# Mutating a minibinder against adenylylsulfate kinase

The binder covered a mixed surface on adenylylsulfate kinase from Halarchaeum. On one side lay a helix of small, nonpolar side chains, and on the other, arginine-rich loops with exposed backbone.

Target sequence: MRLLLCGPPGAGKSTLATRLQWRLARRSVGCAVYRSDDYARRTYERLHERARAPRDCIVDATFHRRAWRERFRELADTRLVHVTADRDTCLRRDRARDGIGRAGVEAVYSALEEAPPDADFTLDTEILPVETALDLLDARVREWYDLRPGRAVSPLARRGD

Starting binder, 64 residues: MSKPVKFEDSEEFRKFLRFFLKENDVDIDPSMTNAELGALLIENPGELAAKNLESVKEQLAKEA

Here is the predicted structure of the unmutated complex.
Amino acid sequence: MRLLLCGPPGAGKSTLATRLQWRLARRSVGCAVYRSDDYARRTYERLHERARAPRDCIVDATFHRRAWRERFRELADTRLVHVTADRDTCLRRDRARDGIGRAGVEAVYSALEEAPPDADFTLDTEILPVETALDLLDARVREWYDLRPGRAVSPLARRGD
Amino acid sequence: MSKPVKFEDSEEFRKFLRFFLKENDVDIDPSMTNAELGALLIENPGELAAKNLESVKEQLAKEA
């Protein structure tokens, strides 16, 4: 499964990606996390190259460009999760981490305030404590694994072949 | 009426330029000036930066 996180800077995507990866690891599911912040050049191309590998991954970026969401969606078993919070919360968190600045956060927030039409799930981290948001995300991910065609058991459980 | 994005200073403007160029997969160099970054963004705006190009051009003129 390829899980794309989508949302403005400061919405909580990085925390959710790390925490979900850890929960999957406790269930013996290896899941890579690929972050836009880890690449200085060809950022989305490199994220896409990593996501092509036949392994579970979480991709942490804004995904504000529809063309990239469409291109990643061409990969098998891809889900898009929209992560949001209030505008002022995103601005405050971005400033606290010396992020992209007010103008950039405002521009991305205006585009991603509402979920993209192709989002499979939306989490609002303003309303939900982080543990509750993570519980909902984890439950949704488990449902998506169970719906994959041609499997009698979750792909999270290894078969002896 | 929606207000255009405004930049408090050159550092905020530089962060905006670098972020959107990176989001558009345009390679940049740490030594590039705001004028050079601005020219690249105008040539490669993407949907979101395209909505703010007048603000970008205005800020470039102020810094010239």

In the starting model, the binder's first helix laid F16, F19 and F20 over the target's nonpolar patch, between I100 and V108. Binder residues K22, E23, D25 and D27 made hydrogen bonds on the polar side.

All structures and outcomes here were computed, with each verdict coming from a predicted interface and none from an experiment.

## 1. E12I, F16N, E23L

With these three mutations in the first helix, predicted affinity decreased sharply. The binder shifted, and N16 and I12 met target W22 and R26, far from the original patch. Leucine could not reproduce E23's hydrogen bonds to target Y44, T62 and H64, although any of the mutations might have caused the move.

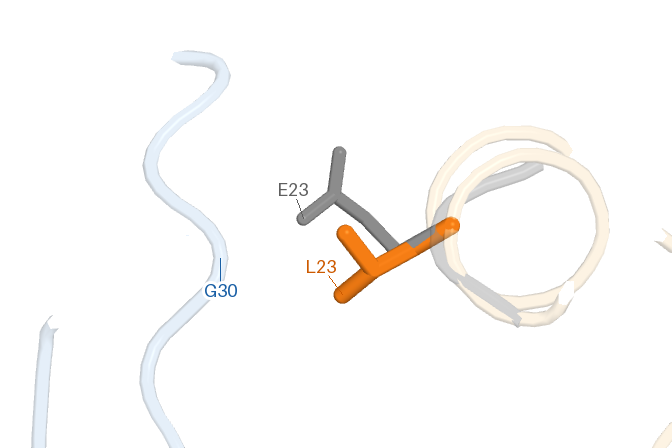
E23L near target G30, with the old binder overlaid on the new pose, the old side chain gray, the new one orange and target residues blue. In every panel, a dashed line is a polar contact in that particular model; a bond that most other predictions lack is treated as absent in the text.

## 2. F16L, F20L, E23D

This mutant underperformed badly in silico. The model could not place it reliably, so there were no new contacts to read. Leucines may have covered the nonpolar patch less fully than the rings, and aspartate may have fallen short of E23's partners.

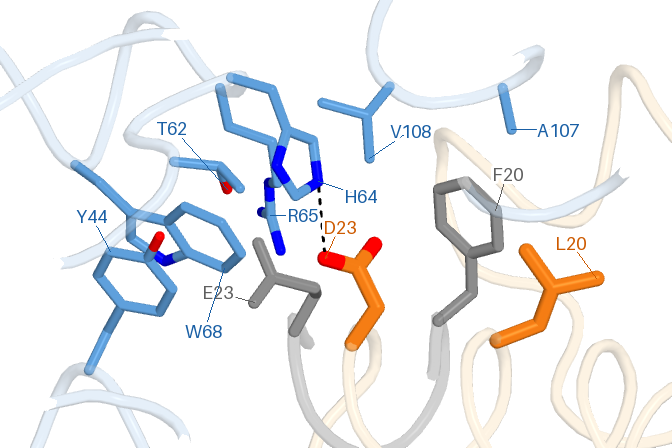
E23D and F20L with target Y44, T62, H64, A107 and V108.

## 3. V5I

V5I, in the binder's opening loop, was predicted to be harmless. The larger side chain kept target A103 and also reached A107, but this brought no clear benefit, and the starting design stayed.

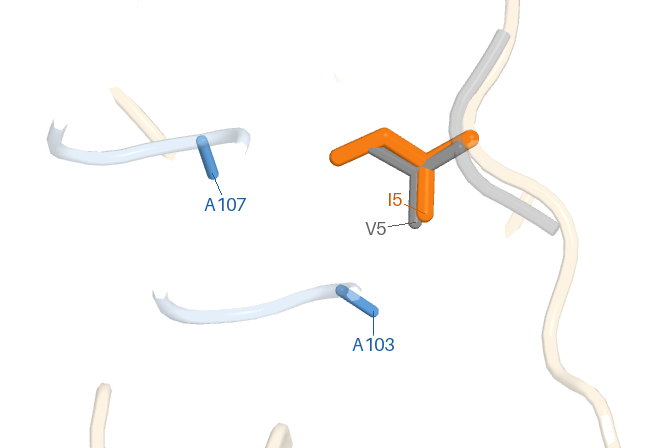
V5I beside target A103 and A107.

## 4. N24S, D27E

Together, these mutations were expected to reduce affinity greatly. At the end of the first helix, serine lost N24's faint contact with target R65. In the next loop, E27 still lay against target R41 but lacked D27's hydrogen bond to the R42 backbone, perhaps because it was too long. New salt bridges elsewhere did not compensate.

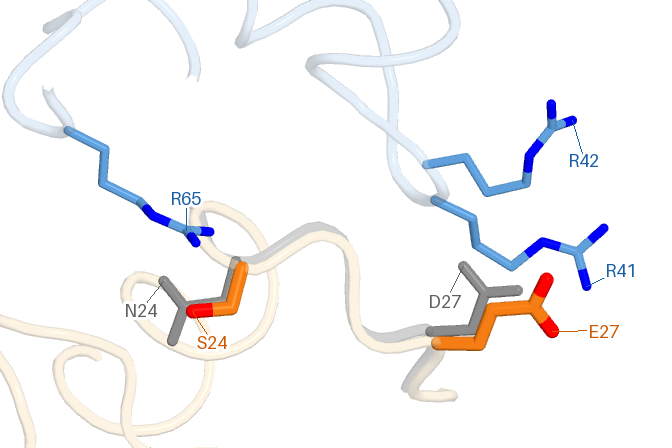
D27E and N24S with target R41, R42 and R65.

## 5. F19Y, D27Q

This pair was predicted to be very harmful. No trustworthy binding pose emerged. Tyrosine added a hydroxyl to a ring that had rested on nonpolar target I100 and V108, while glutamine removed a negative charge beside R41 and R42. Either could have been costly.

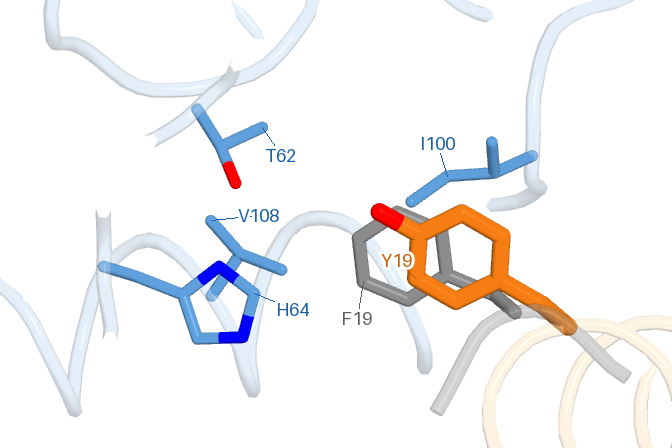
F19Y with target T62, H64, I100 and V108.

## 6. V5I, K6T

This mutant outperformed the starting design in silico and became the best design so far. I5 only grazed target A103 and E106, and T6 grazed R102 and A103, so the contacts explained little. Since V5I alone had been neutral, the gain pointed to K6T or the pairing, possibly through removing a positive charge near R102.

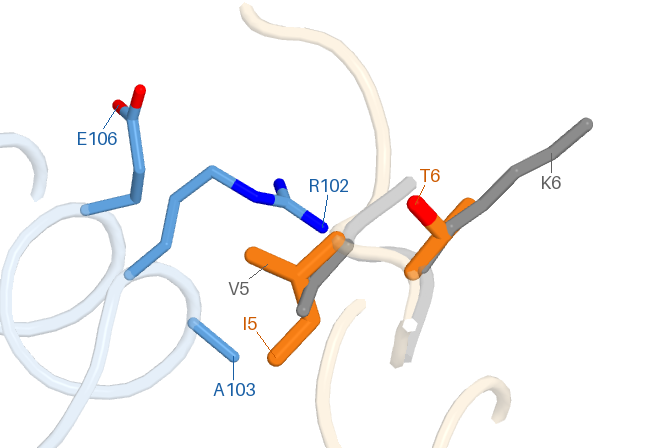
V5I and K6T with target R102, A103 and E106.

## 7. D25M

Predicted affinity decreased steeply with D25M. In the loop after the first helix, aspartate had hydrogen-bonded to the backbone of target T43, Y44 and E45. Methionine touched more surface, including W68, and removed a like charge near E45, but it lost those bonds. They apparently mattered more than bulk or charge relief.

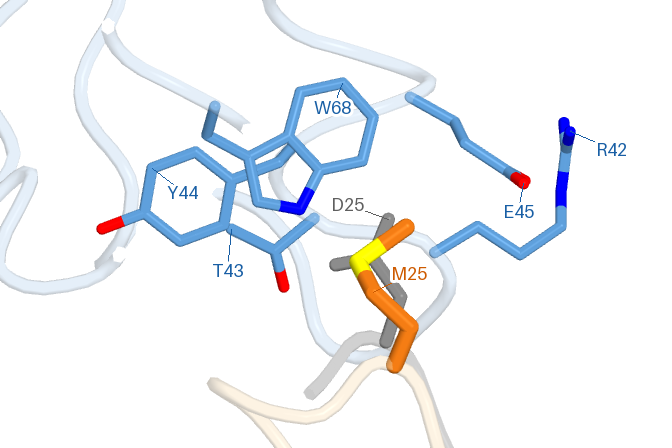
D25M with target R42, T43, Y44, E45 and W68.

## 8. E12D, E47D, N52A

These mutations were expected to reduce affinity severely. The binder's placement became uncertain. Both acids were shortened where they had bonded to target backbone, E12 at R102 and A103, and loop residue E47 at R66 and A67. N52, in the third helix, had only brushed A107. The mutant could not separate their effects.

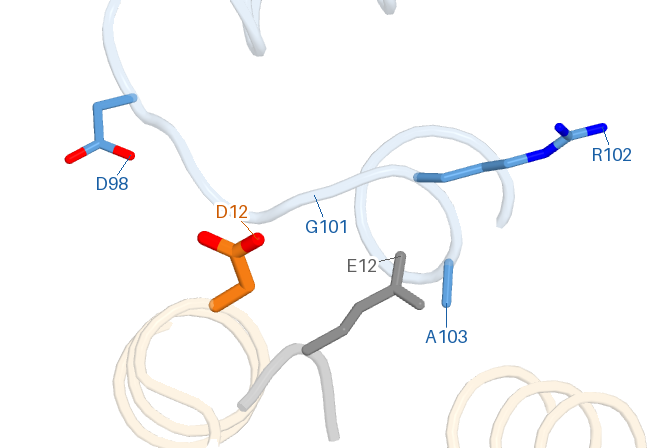
E12D with target D98, G101, R102 and A103.

## 9. F16I, K22R

Here the mutant fell far short of the best design so far in silico. F16 had spanned target A103, G104 and A107, whereas isoleucine reached only A103. Arginine traded K22's bonds to the S36 and Y39 backbone for a salt bridge with target D37. A broad ring and a compact amine seemed the better fit, though neither mutation was tested alone.

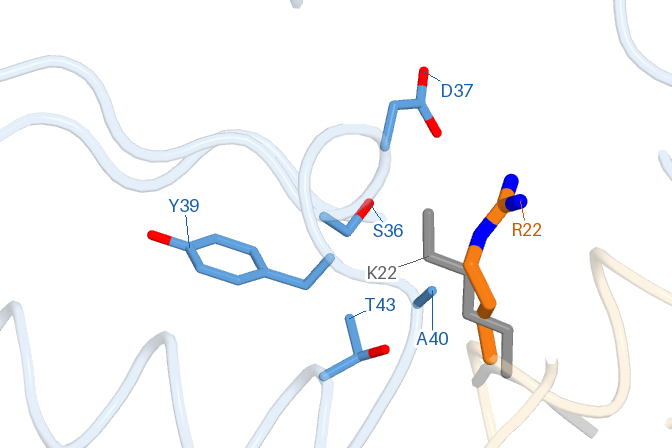
K22R with target S36, D37, Y39, A40 and T43.

## 10. I5Q, E12F, I28R

This combination was predicted to be strongly harmful. Q5 bonded to the target's A103 backbone, F12 moved onto I100 and G101, and loop residue R28 bonded to Y39, A40 and T43. However, the binder shifted, F7 and F16 left target A103, and K15 lost its salt bridge to D98. The new contacts apparently came at the expense of better ones.

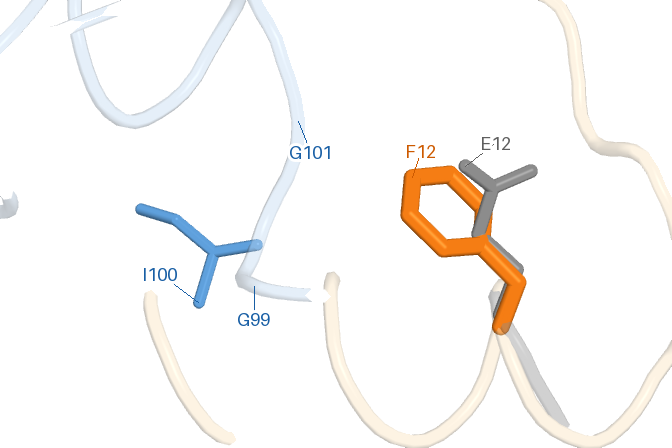
E12F near target G99, I100 and G101, with the old binder overlaid on the new pose.

## 11. E47D

E47D alone increased predicted affinity, and this mutant became the best design so far. The shorter acid stayed against target R65 and kept its bond to the R66 backbone, giving up A67. Elsewhere, binder S2 bonded to target S110 and I5 settled against E106, while E12 let go of R102 and A103. A small reseating may explain the gain. In hindsight, mutant 8 probably suffered from its other mutations or their combination.

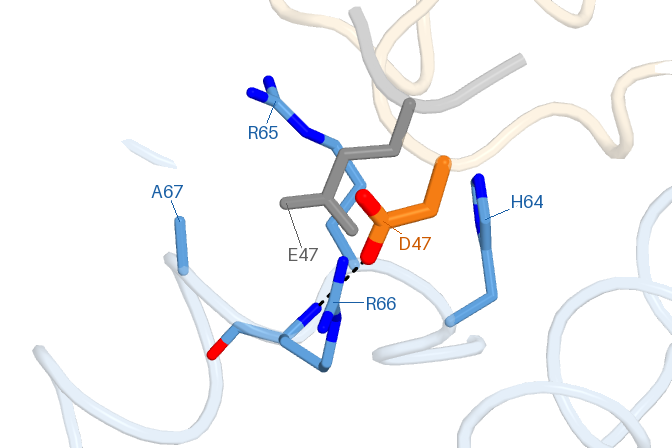
E47D with target H64, R65, R66 and A67.

## 12. F16N, F19I, D47Q

This mutant underperformed by a wide margin in silico. The model found no dependable arrangement for it. Both rings over the target's nonpolar patch were gone, one replaced by a polar amide, and position 47 had lost its negative charge beside R65 and R66. Each was a plausible cause.

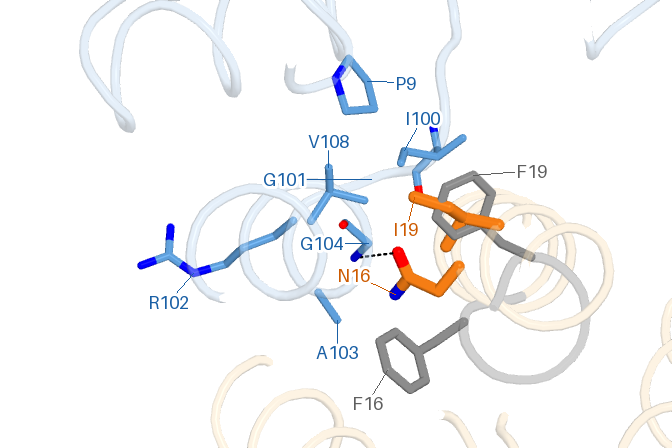
F16N and F19I with target I100, A103, G104 and V108.

## 13. F20T, L48K, K51R

Predicted affinity decreased greatly with these mutations. Loop residue K48 and third-helix R51 each formed a salt bridge with target E114. Threonine, however, lost F20's contacts with H64 and A107, and binder F16 also slipped off A107. The added charge pairs may not have repaid the lost nonpolar cover.

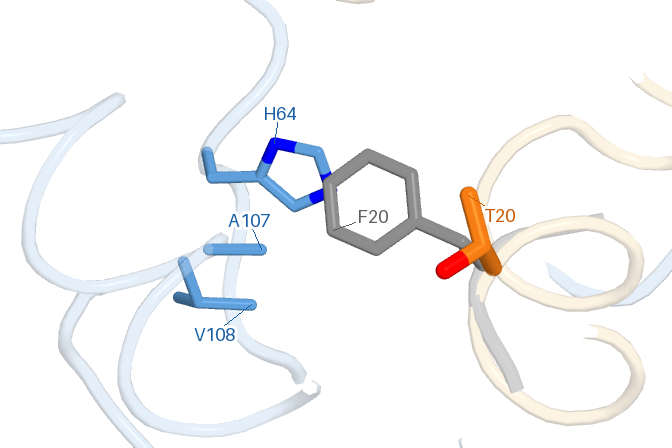
F20T with target H64, A107 and V108.

## 14. S2N, F19H, A49K

These three were predicted to do considerable harm. Near the binder's N-terminus, asparagine lost S2's bond to target S110. The smaller, more polar H19 kept I100 but no longer covered G104 or V108. Loop residue K49 merely skimmed S110 and A111, offering little in return.

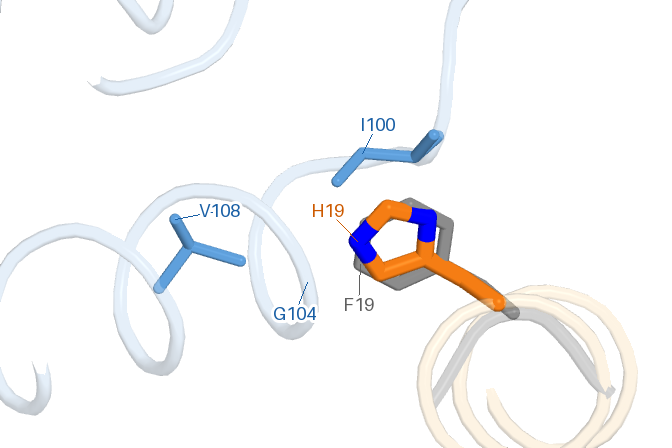
F19H with target I100, G104 and V108.

## 15. F20I, I28V, N52D

This mutant was expected to enhance affinity and took over as the best design so far. The mutated residues did little directly: I20 gave up target H64 and just brushed A107, V28 stayed clear of the target, and D52 grazed A107 and S110 as N52 had. Meanwhile, binder D27 engaged target R41 and R42, and K51 bonded to S110. The benefit may have been indirect, and no single mutation could be credited.

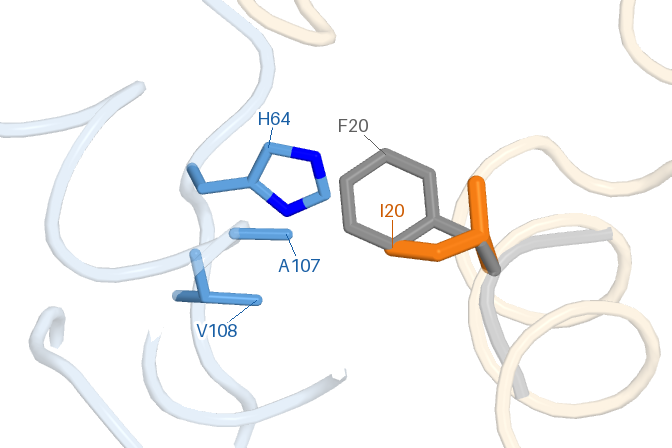
F20I with target H64, A107 and V108.

## 16. I5L, F16K, K22Q

Predicted affinity decreased drastically for this mutant. Its position on the target was unresolved. Lysine put a charge where F16 had covered target A103, G104 and A107, and glutamine removed the amine that had bonded to the S36 and Y39 backbone. Both looked more disruptive than leucine beside E106, though that remained an inference.

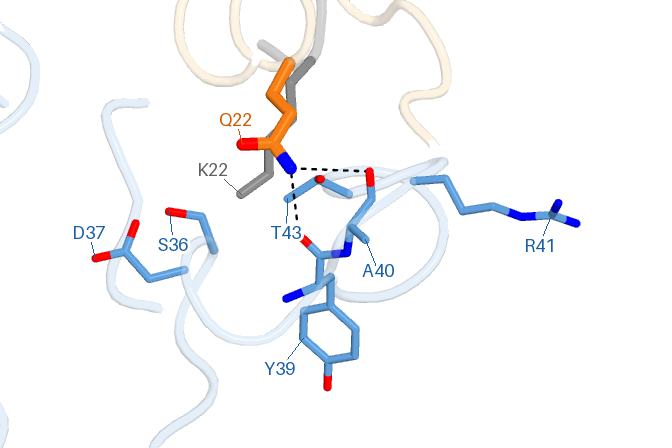
K22Q with target S36, Y39 and T43.

## 17. E12D, E23K, A49V

The mutant underperformed heavily in silico. It could not be placed with any certainty. E12 had no lasting target contact by then, and A49 only slight ones, so suspicion fell on E23K, which reversed the charge of the group bonding to target Y44, T62 and H64.

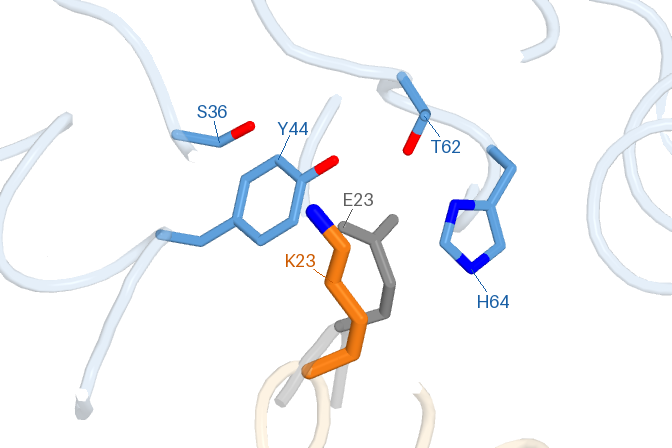
E23K with target S36, Y44, T62 and H64.

## What the predictions favor

Mutant 15 was the overall best, carrying V5I, K6T, F20I, I28V, E47D and N52D. It far outperformed the start in silico, with a confidently predicted interface.

Final binder: MSKPITFEDSEEFRKFLRFILKENDVDVDPSMTNAELGALLIENPGDLAAKDLESVKEQLAKEA

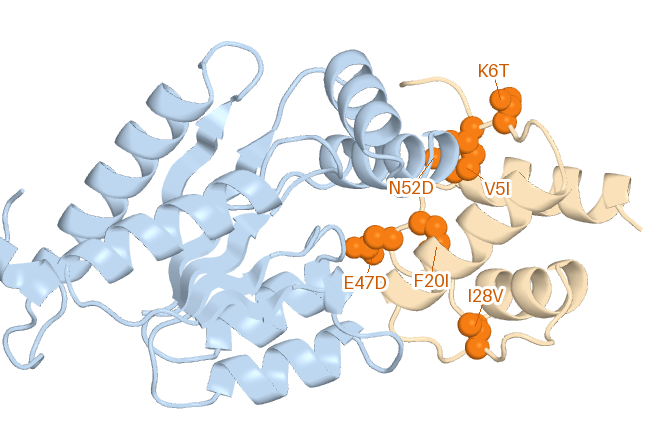
The final complex, with the target pale blue, the binder pale orange and side chains that differ from the start as orange spheres.

On the nonpolar side, the predictions favored phenylalanine at binder positions 16 and 19, covering target I100, A103, G104, A107 and V108. Every mutant replacing either did much worse, though always alongside other mutations. Position 20 could do without its ring, at least as isoleucine in the final combination.

On the polar side, they favored K22's amine against the target's S36 and Y39 backbone, and E23's long acid against Y44, T62 and H64. Short acids suited the binder's loops: D25 at the T43 to E45 backbone, and D27 and D47 in salt bridges with target R41 and R66. Single mutations supported aspartate at 25 and 47 most directly. At the edge, binder S2 and K51 bonded to target S110.

The predictions argued against putting polar or charged groups in place of the two central rings, and against trading backbone hydrogen bonds for nonpolar bulk or new salt bridges.